# A helical minibinder for a Dubosiella head-tail connector protein

The starting design was a 64-residue minibinder that laid two helices, joined by a loop, against a mostly helical site on a head-tail connector protein from Dubosiella. All structures were modeled, and the effects on binding are estimates that have not been tested experimentally.

Target sequence: MTPDEKYLDLLKSDLQRSGRNDQDEYLQELIEAAKEEIKGYGVKYTDSSDYTSVLVSYASFLFRSRAEMNYDRTMPRHLDRRIKQMIWKQVRDDE

Starting design: MSRTIRQRLNIFLRFIADFLRRAANGDMSDEEEEEEAEMLEDFADYLQRAIRREARRRRRRRAS

The binder's Ile11 and Phe15 (helix 1) and Met39, Asp42, Phe43 and Tyr46 (helix 2) covered a largely nonpolar patch around the target's Ile87, Trp88 and Val91. Beside it, acidic binder residues paired with the target's Arg77, Arg81 and Lys84, while binder Arg22 and Arg8 paired with target Asp80 and Asp94. Each design was built on, and compared with, the best so far, called the baseline. All swaps were in the binder.

## 1. Met28→Tyr and Tyr46→Met

In the presence of Met28→Tyr and Tyr46→Met, predicted binding appeared greatly diminished. No reliable pose emerged. Met28, in the loop, had only grazed target Arg77, whereas Tyr46 had rested on Trp88, Val91 and Glu95. Losing that broad aromatic surface is a plausible cause, although neither swap was tested alone.

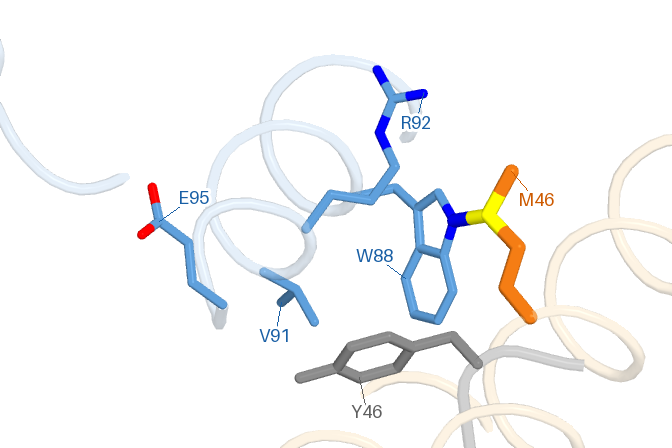
Tyr46→Met near target Trp88, Val91, Arg92 and Glu95, with the old side chain gray, the new one orange and target residues blue. Throughout, dashed lines are the polar contacts of just the one model drawn; the description keeps to bonds found in a majority of the models.

## 2. Ile11→Val

This design carried Ile11→Val, and the predicted outcome was a loss of affinity. Isoleucine had packed against target Ile87 from helix 1. Valine, one carbon smaller, hardly reached it, suggesting that nonpolar character was insufficient without adequate length.

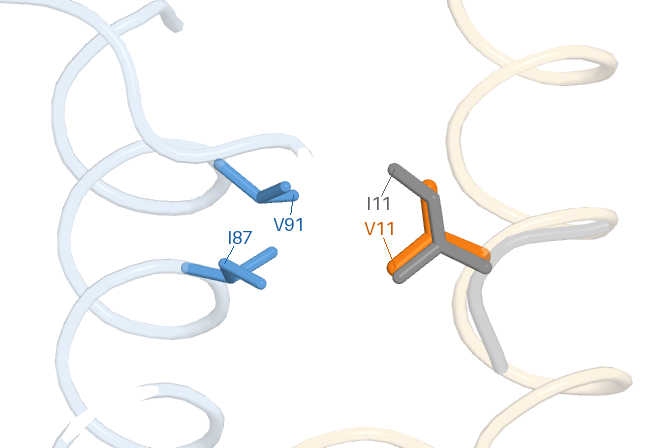
Ile11→Val near target Ile87 and Val91.

## 3. Met28→Leu

Met28→Leu yielded a looser predicted binder. Both side chains merely brushed target Arg77 from the loop, so the contacts did not explain the decline.

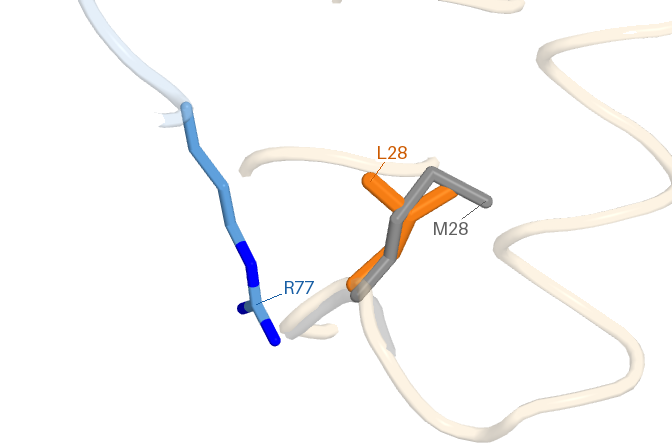
Met28→Leu near target Arg77.

## 4. Arg22→Gly, Asp27→Gly and Glu35→Asp

With Arg22→Gly, Asp27→Gly and Glu35→Asp, the computed strength of binding held roughly steady, and the baseline was retained. The swapped positions lost their salt bridges to target Asp80, Arg77 and Arg81, respectively, and binder Glu32 lost its bridge to Arg77. Gly27 kept the backbone hydrogen bond to Arg77, while binder Asp18 gained packing against Lys84. The lost ion pairs may have contributed little net stability, as is common where water competes for charged groups.

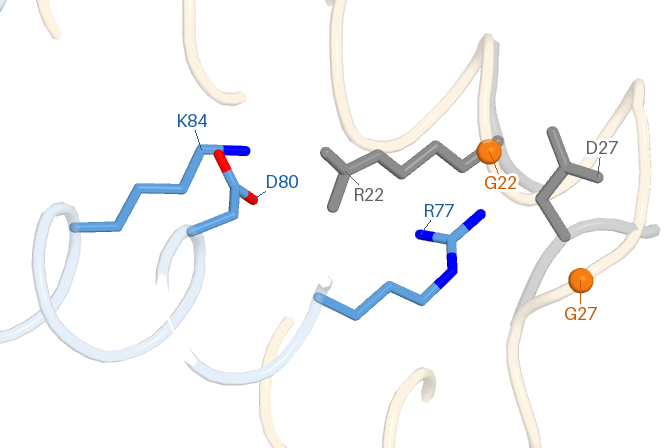
Arg22→Gly and Asp27→Gly near target Arg77, Asp80 and Lys84.

## 5. Met39→Trp

In the presence of Met39→Trp, predicted binding appeared enhanced, and this design became the baseline. Methionine had lain against target Lys84, Gln85 and Trp88; tryptophan packed on Lys84 and Ile87, and the pose shifted. On helix 1, Ile11 now met target Tyr41 and Gly42, and Arg14 exchanged a hydrogen bond to the Tyr41 backbone for a salt bridge with Glu37. Binder Asp18 lost both its bridge to Lys84 and its unfavorable proximity to Asp80.

The broad indole ring suits the hydrocarbon stem of a lysine, and its bulk probably helped to reseat the whole binder.

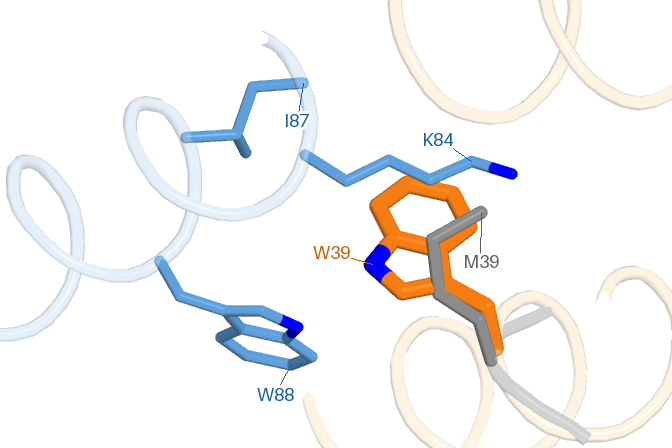
Met39→Trp near target Lys84, Ile87 and Trp88, with the old binder laid onto the new pose.

## 6. Trp39→Glu

For Trp39→Glu, the predicted outcome was a large loss of affinity. Glutamate formed a salt bridge with target Arg81 and a hydrogen bond with Gln85, but the packing on Lys84 and Ile87 vanished. The pose shifted again: binder Ile11 returned to Ile87, Arg14 left Glu37, and Asp18 once more approached Asp80. Polar bonds apparently could not replace a large nonpolar surface here.

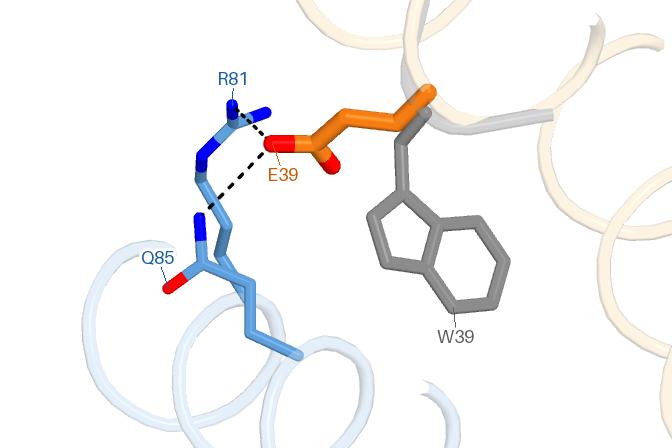
Trp39→Glu near target Arg81 and Gln85, with the old binder laid onto the new pose.

## 7. Glu36→Arg and Phe43→Leu

Glu36→Arg and Phe43→Leu, both on helix 2, yielded a far looser predicted binder with no dependable pose. Glu36 had bridged to target Lys84, despite lying near Asp80, and Phe43 had packed on Ile87 and Trp88. Arginine could repel Lys84, and leucine offers less surface than phenylalanine; either or both may have been responsible.

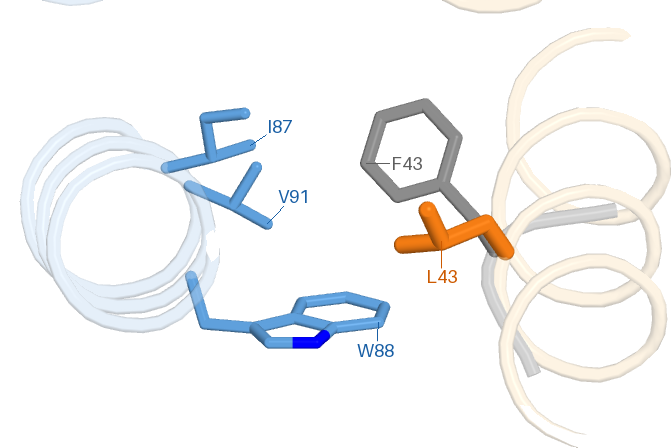
Phe43→Leu near target Ile87, Trp88 and Val91, with the variant laid onto the earlier design's pose.

## 8. Ala55→Glu

For the Ala55→Glu variant, the expected strength of binding was essentially unchanged. Neither residue made lasting contact with the target from this position late in helix 2. The swap was not kept.

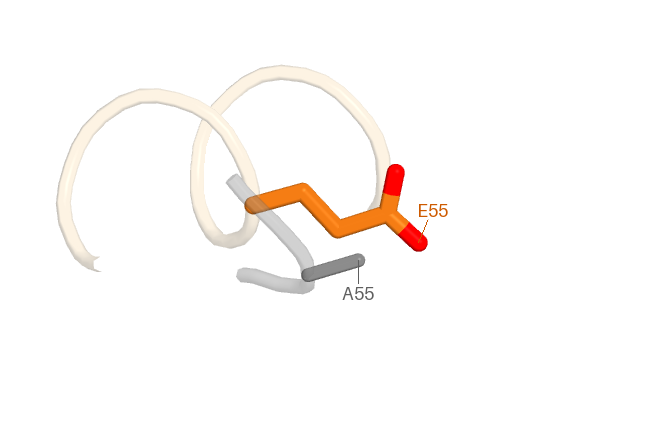
Ala55→Glu, with no target residue close enough to be drawn.

## 9. Arg22→Ile and Arg53→Tyr

In the presence of Arg22→Ile and Arg53→Tyr, predicted binding appeared largely unaffected, and the baseline stood. Isoleucine packed against target Thr74 as arginine had, suggesting that this contact needed no charge. Tyr53 lost a marginal contact with Glu95, and binder Glu36 gained a salt bridge to Arg77.

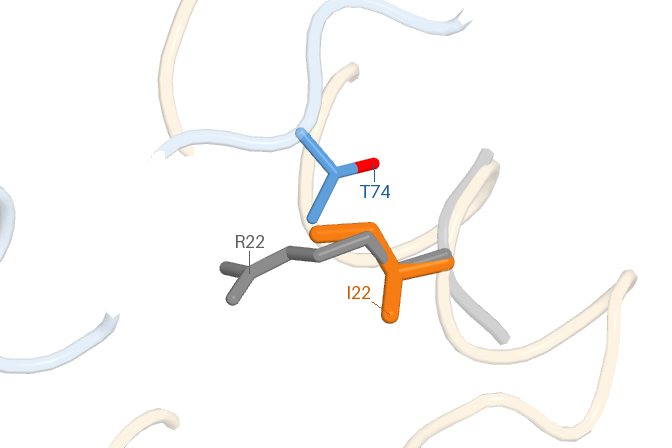
Arg22→Ile near target Thr74.

## 10. Asp27→Glu and Glu32→Trp

This design combined Asp27→Glu and Glu32→Trp. The predicted outcome was a gain of affinity, making it the new baseline. In the loop, Asp27 had sat near the like-charged target Asp72; the longer glutamate instead hydrogen-bonded to Thr74. Trp32 packed on Arg77, as Glu32 had. Binder Arg21 also gained packing on Thr74, while Arg22 gained a hydrogen bond to Thr74 and a salt bridge to Asp80. Less repulsion and a closer fit to this target loop may explain the gain, which could not be assigned to either swap alone.

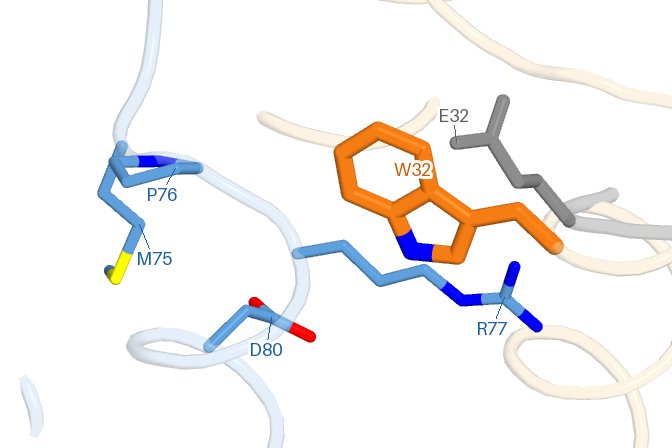
Glu32→Trp near target Met75, Pro76, Arg77 and Asp80.

## 11. Glu27→Gln, Glu36→Val and Trp39→Phe

Together, Glu27→Gln, Glu36→Val and Trp39→Phe yielded a much looser predicted binder, which could not be placed with confidence. Glutamine could in principle keep the hydrogen bond to target Thr74, but valine cannot form a salt bridge with Lys84, and phenylalanine has a smaller ring to lay against Lys84 and Ile87. Their separate effects remained unresolved.

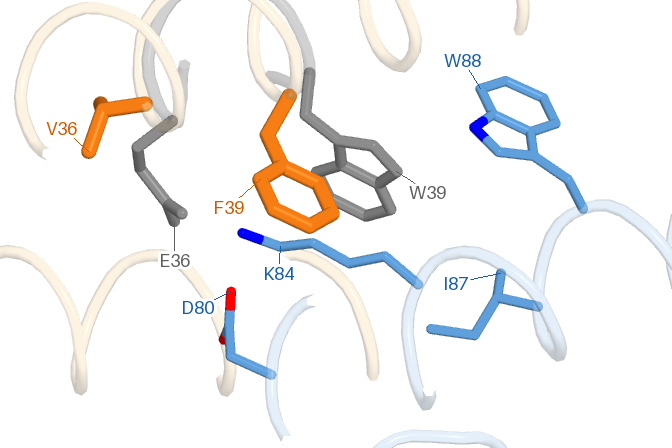
Trp39→Phe and Glu36→Val near target Asp80, Lys84, Ile87 and Trp88, with the variant laid onto the earlier design's pose.

## 12. Ile11→Tyr, Glu31→Met and Glu35→Pro

With Ile11→Tyr, Glu31→Met and Glu35→Pro, the computed strength of binding fell sharply, leaving no trustworthy pose. Ile11 had fitted against target Tyr41 and Gly42, where tyrosine may be too bulky. Glu31 had only skimmed Arg77, but Glu35 had bridged to Arg77 and Arg81. Proline removed that charge and may also have distorted helix 2.

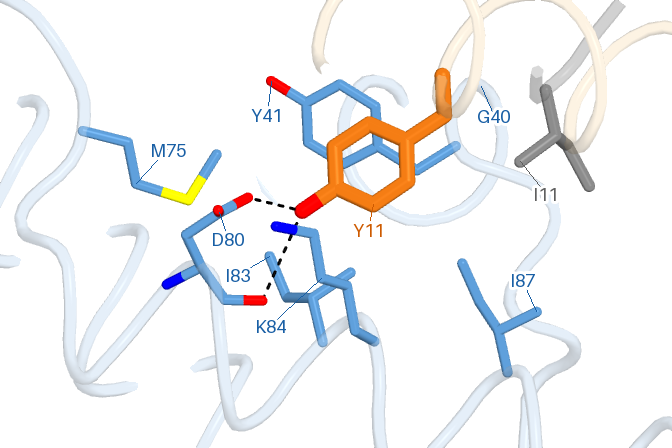
Ile11→Tyr among target residues including Gly40, Tyr41, Ile83 and Ile87.

## 13. Glu27→Lys and Glu31→Pro

In the presence of Glu27→Lys and Glu31→Pro, predicted binding appeared strongly diminished, and the pose was uncertain. The swaps removed the glutamate that hydrogen-bonded to target Thr74 and made the binder less acidic near Arg77. Although Glu31 had contributed little direct contact, proline could have disturbed the start of helix 2. Charge and backbone effects could not be separated.

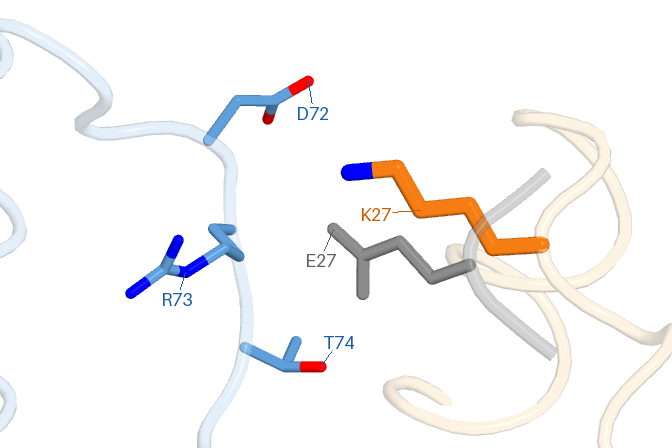
Glu27→Lys near target Asp72, Arg73 and Thr74, with the variant laid onto the earlier design's pose.

## 14. Ile11→Pro

Ile11→Pro was tested alone, and the predicted outcome was a large loss of affinity, without a credible pose. Proline lacks the backbone amide hydrogen that a helix needs. It probably bent helix 1 as well as removing isoleucine's packing against target Tyr41 and Gly42.

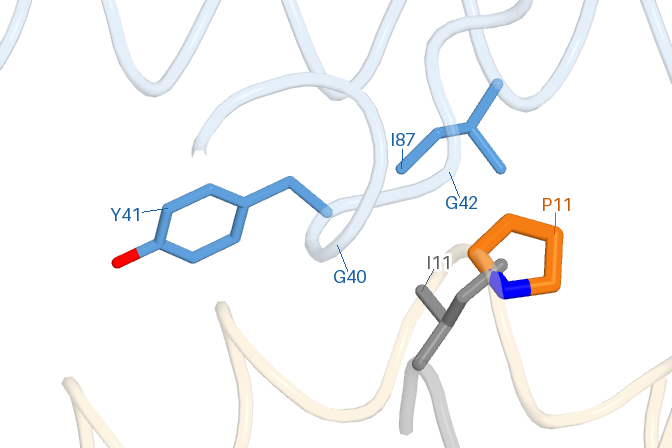
Ile11→Pro near target Gly40, Tyr41, Gly42 and Ile87, with the variant laid onto the earlier design's pose.

## 15. Trp32→Glu and Trp39→Met

Trp32→Glu and Trp39→Met, both returns to starting residues, yielded a far looser predicted binder. Glu32 kept the packing on target Arg77 and added a salt bridge. Met39, however, lay against Gln85 and Trp88 instead of Lys84 and Ile87, and the pose shifted, separating binder Ile11 from Tyr41 and Gly42, and Arg14 from Glu37. This largely reversed the changes of design 5, pointing to position 39 as the likelier cause.

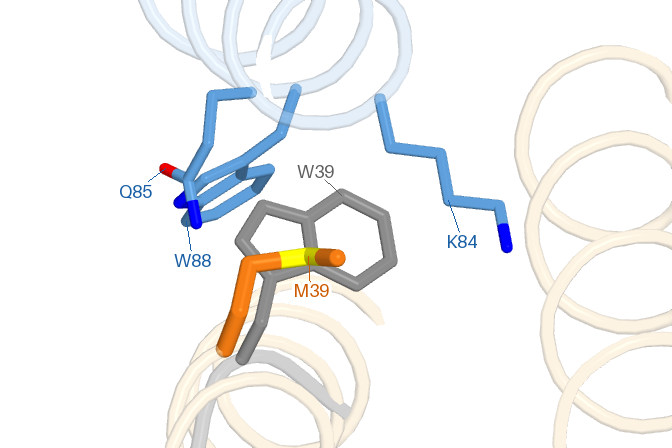
Trp39→Met near target Lys84, Gln85 and Trp88, with the old binder laid onto the new pose.

## 16. Met28→Leu, Trp32→Glu and Glu36→Asp

With Met28→Leu, Trp32→Glu and Glu36→Asp, the computed strength of binding grew, and this design became the baseline. Glu32 both packed and paired with target Arg77. Asp36 bridged to Arg77 as well as Lys84, though still near Asp80, while Leu28 just reached Arg77. Binder Arg22 gained a hydrogen bond to the Met75 backbone. Against this, Glu27 lost its bond to Thr74, Glu35 lost its bridge to Arg77, and binder Asp18 and Arg22 approached the like-charged Asp80 and Arg77, respectively.

Better placement of acids around Arg77 may have helped, but no swap was isolated. Met28→Leu had been unfavorable alone in design 3, so it was either offset or dependent on context.

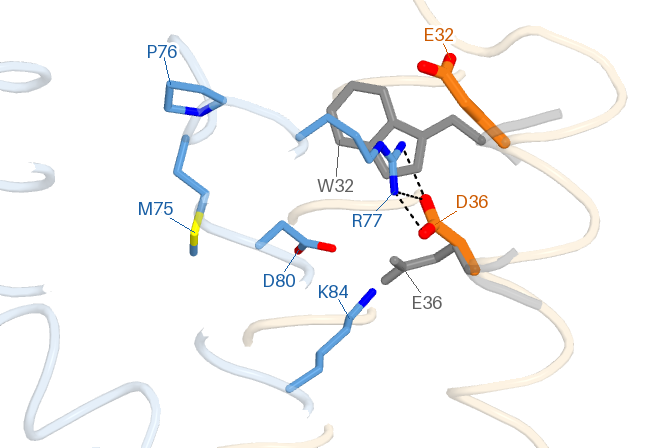
Glu36→Asp and Trp32→Glu near target Met75, Pro76, Arg77, Asp80 and Lys84.

## 17. Thr4→Lys and Ala44→Val

In the presence of Thr4→Lys and Ala44→Val, predicted binding appeared diminished. Lys4 made a new packing contact with target Asp94, while position 44 stayed clear of the target. Binder Trp39 regained contact with Ile87, but Asp18 left Thr74, Arg22 lost its bond to Met75, and Glu27 approached the like-charged Asp72. A poorer fit to that target loop, or valine's low helix propensity, may have outweighed the gains.

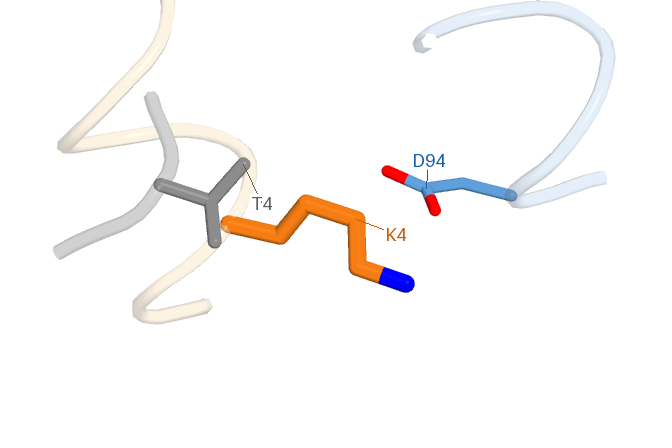
Thr4→Lys near target Asp94.

## The final design and what the target favors

Design 16 was the best overall, with a confidently modeled interface and far stronger predicted binding than the start. It retained Asp27→Glu, Met28→Leu, Glu36→Asp and Met39→Trp.

Final design: MSRTIRQRLNIFLRFIADFLRRAANGELSDEEEEEDAEWLEDFADYLQRAIRREARRRRRRRAS

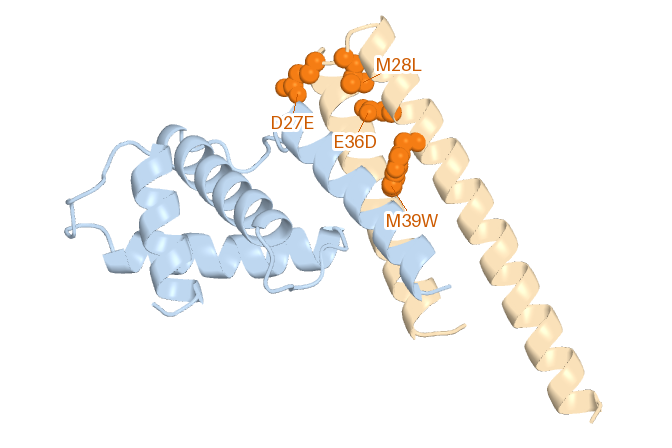
The final complex, with the target pale blue, the binder pale orange and side chains that differ from the start as orange spheres.

The predictions most clearly favored tryptophan at binder position 39, against target Lys84, and isoleucine at position 11, against Tyr41 and Gly42. Phe15, Phe43 and Tyr46 provided aromatic cover across target Ile83, Ile87, Trp88 and Val91, although none was varied alone.

Around this core, the models favored acids at binder positions 32, 35 and 36, facing target Arg77, Arg81 and Lys84, although some ion pairs seemed dispensable. Binder Arg8 and Arg14 paired with target Asp94 and Glu37, Asp18 hydrogen-bonded to Tyr41, and Arg21 and Arg22 engaged the loop around Thr74.

The predictions argued against shortening Ile11, replacing Trp39 with a smaller or charged residue, and putting proline in either helix. With less certainty, because other swaps came with them, they also disfavored removing the acid at position 36 or giving up the rings at 43 and 46.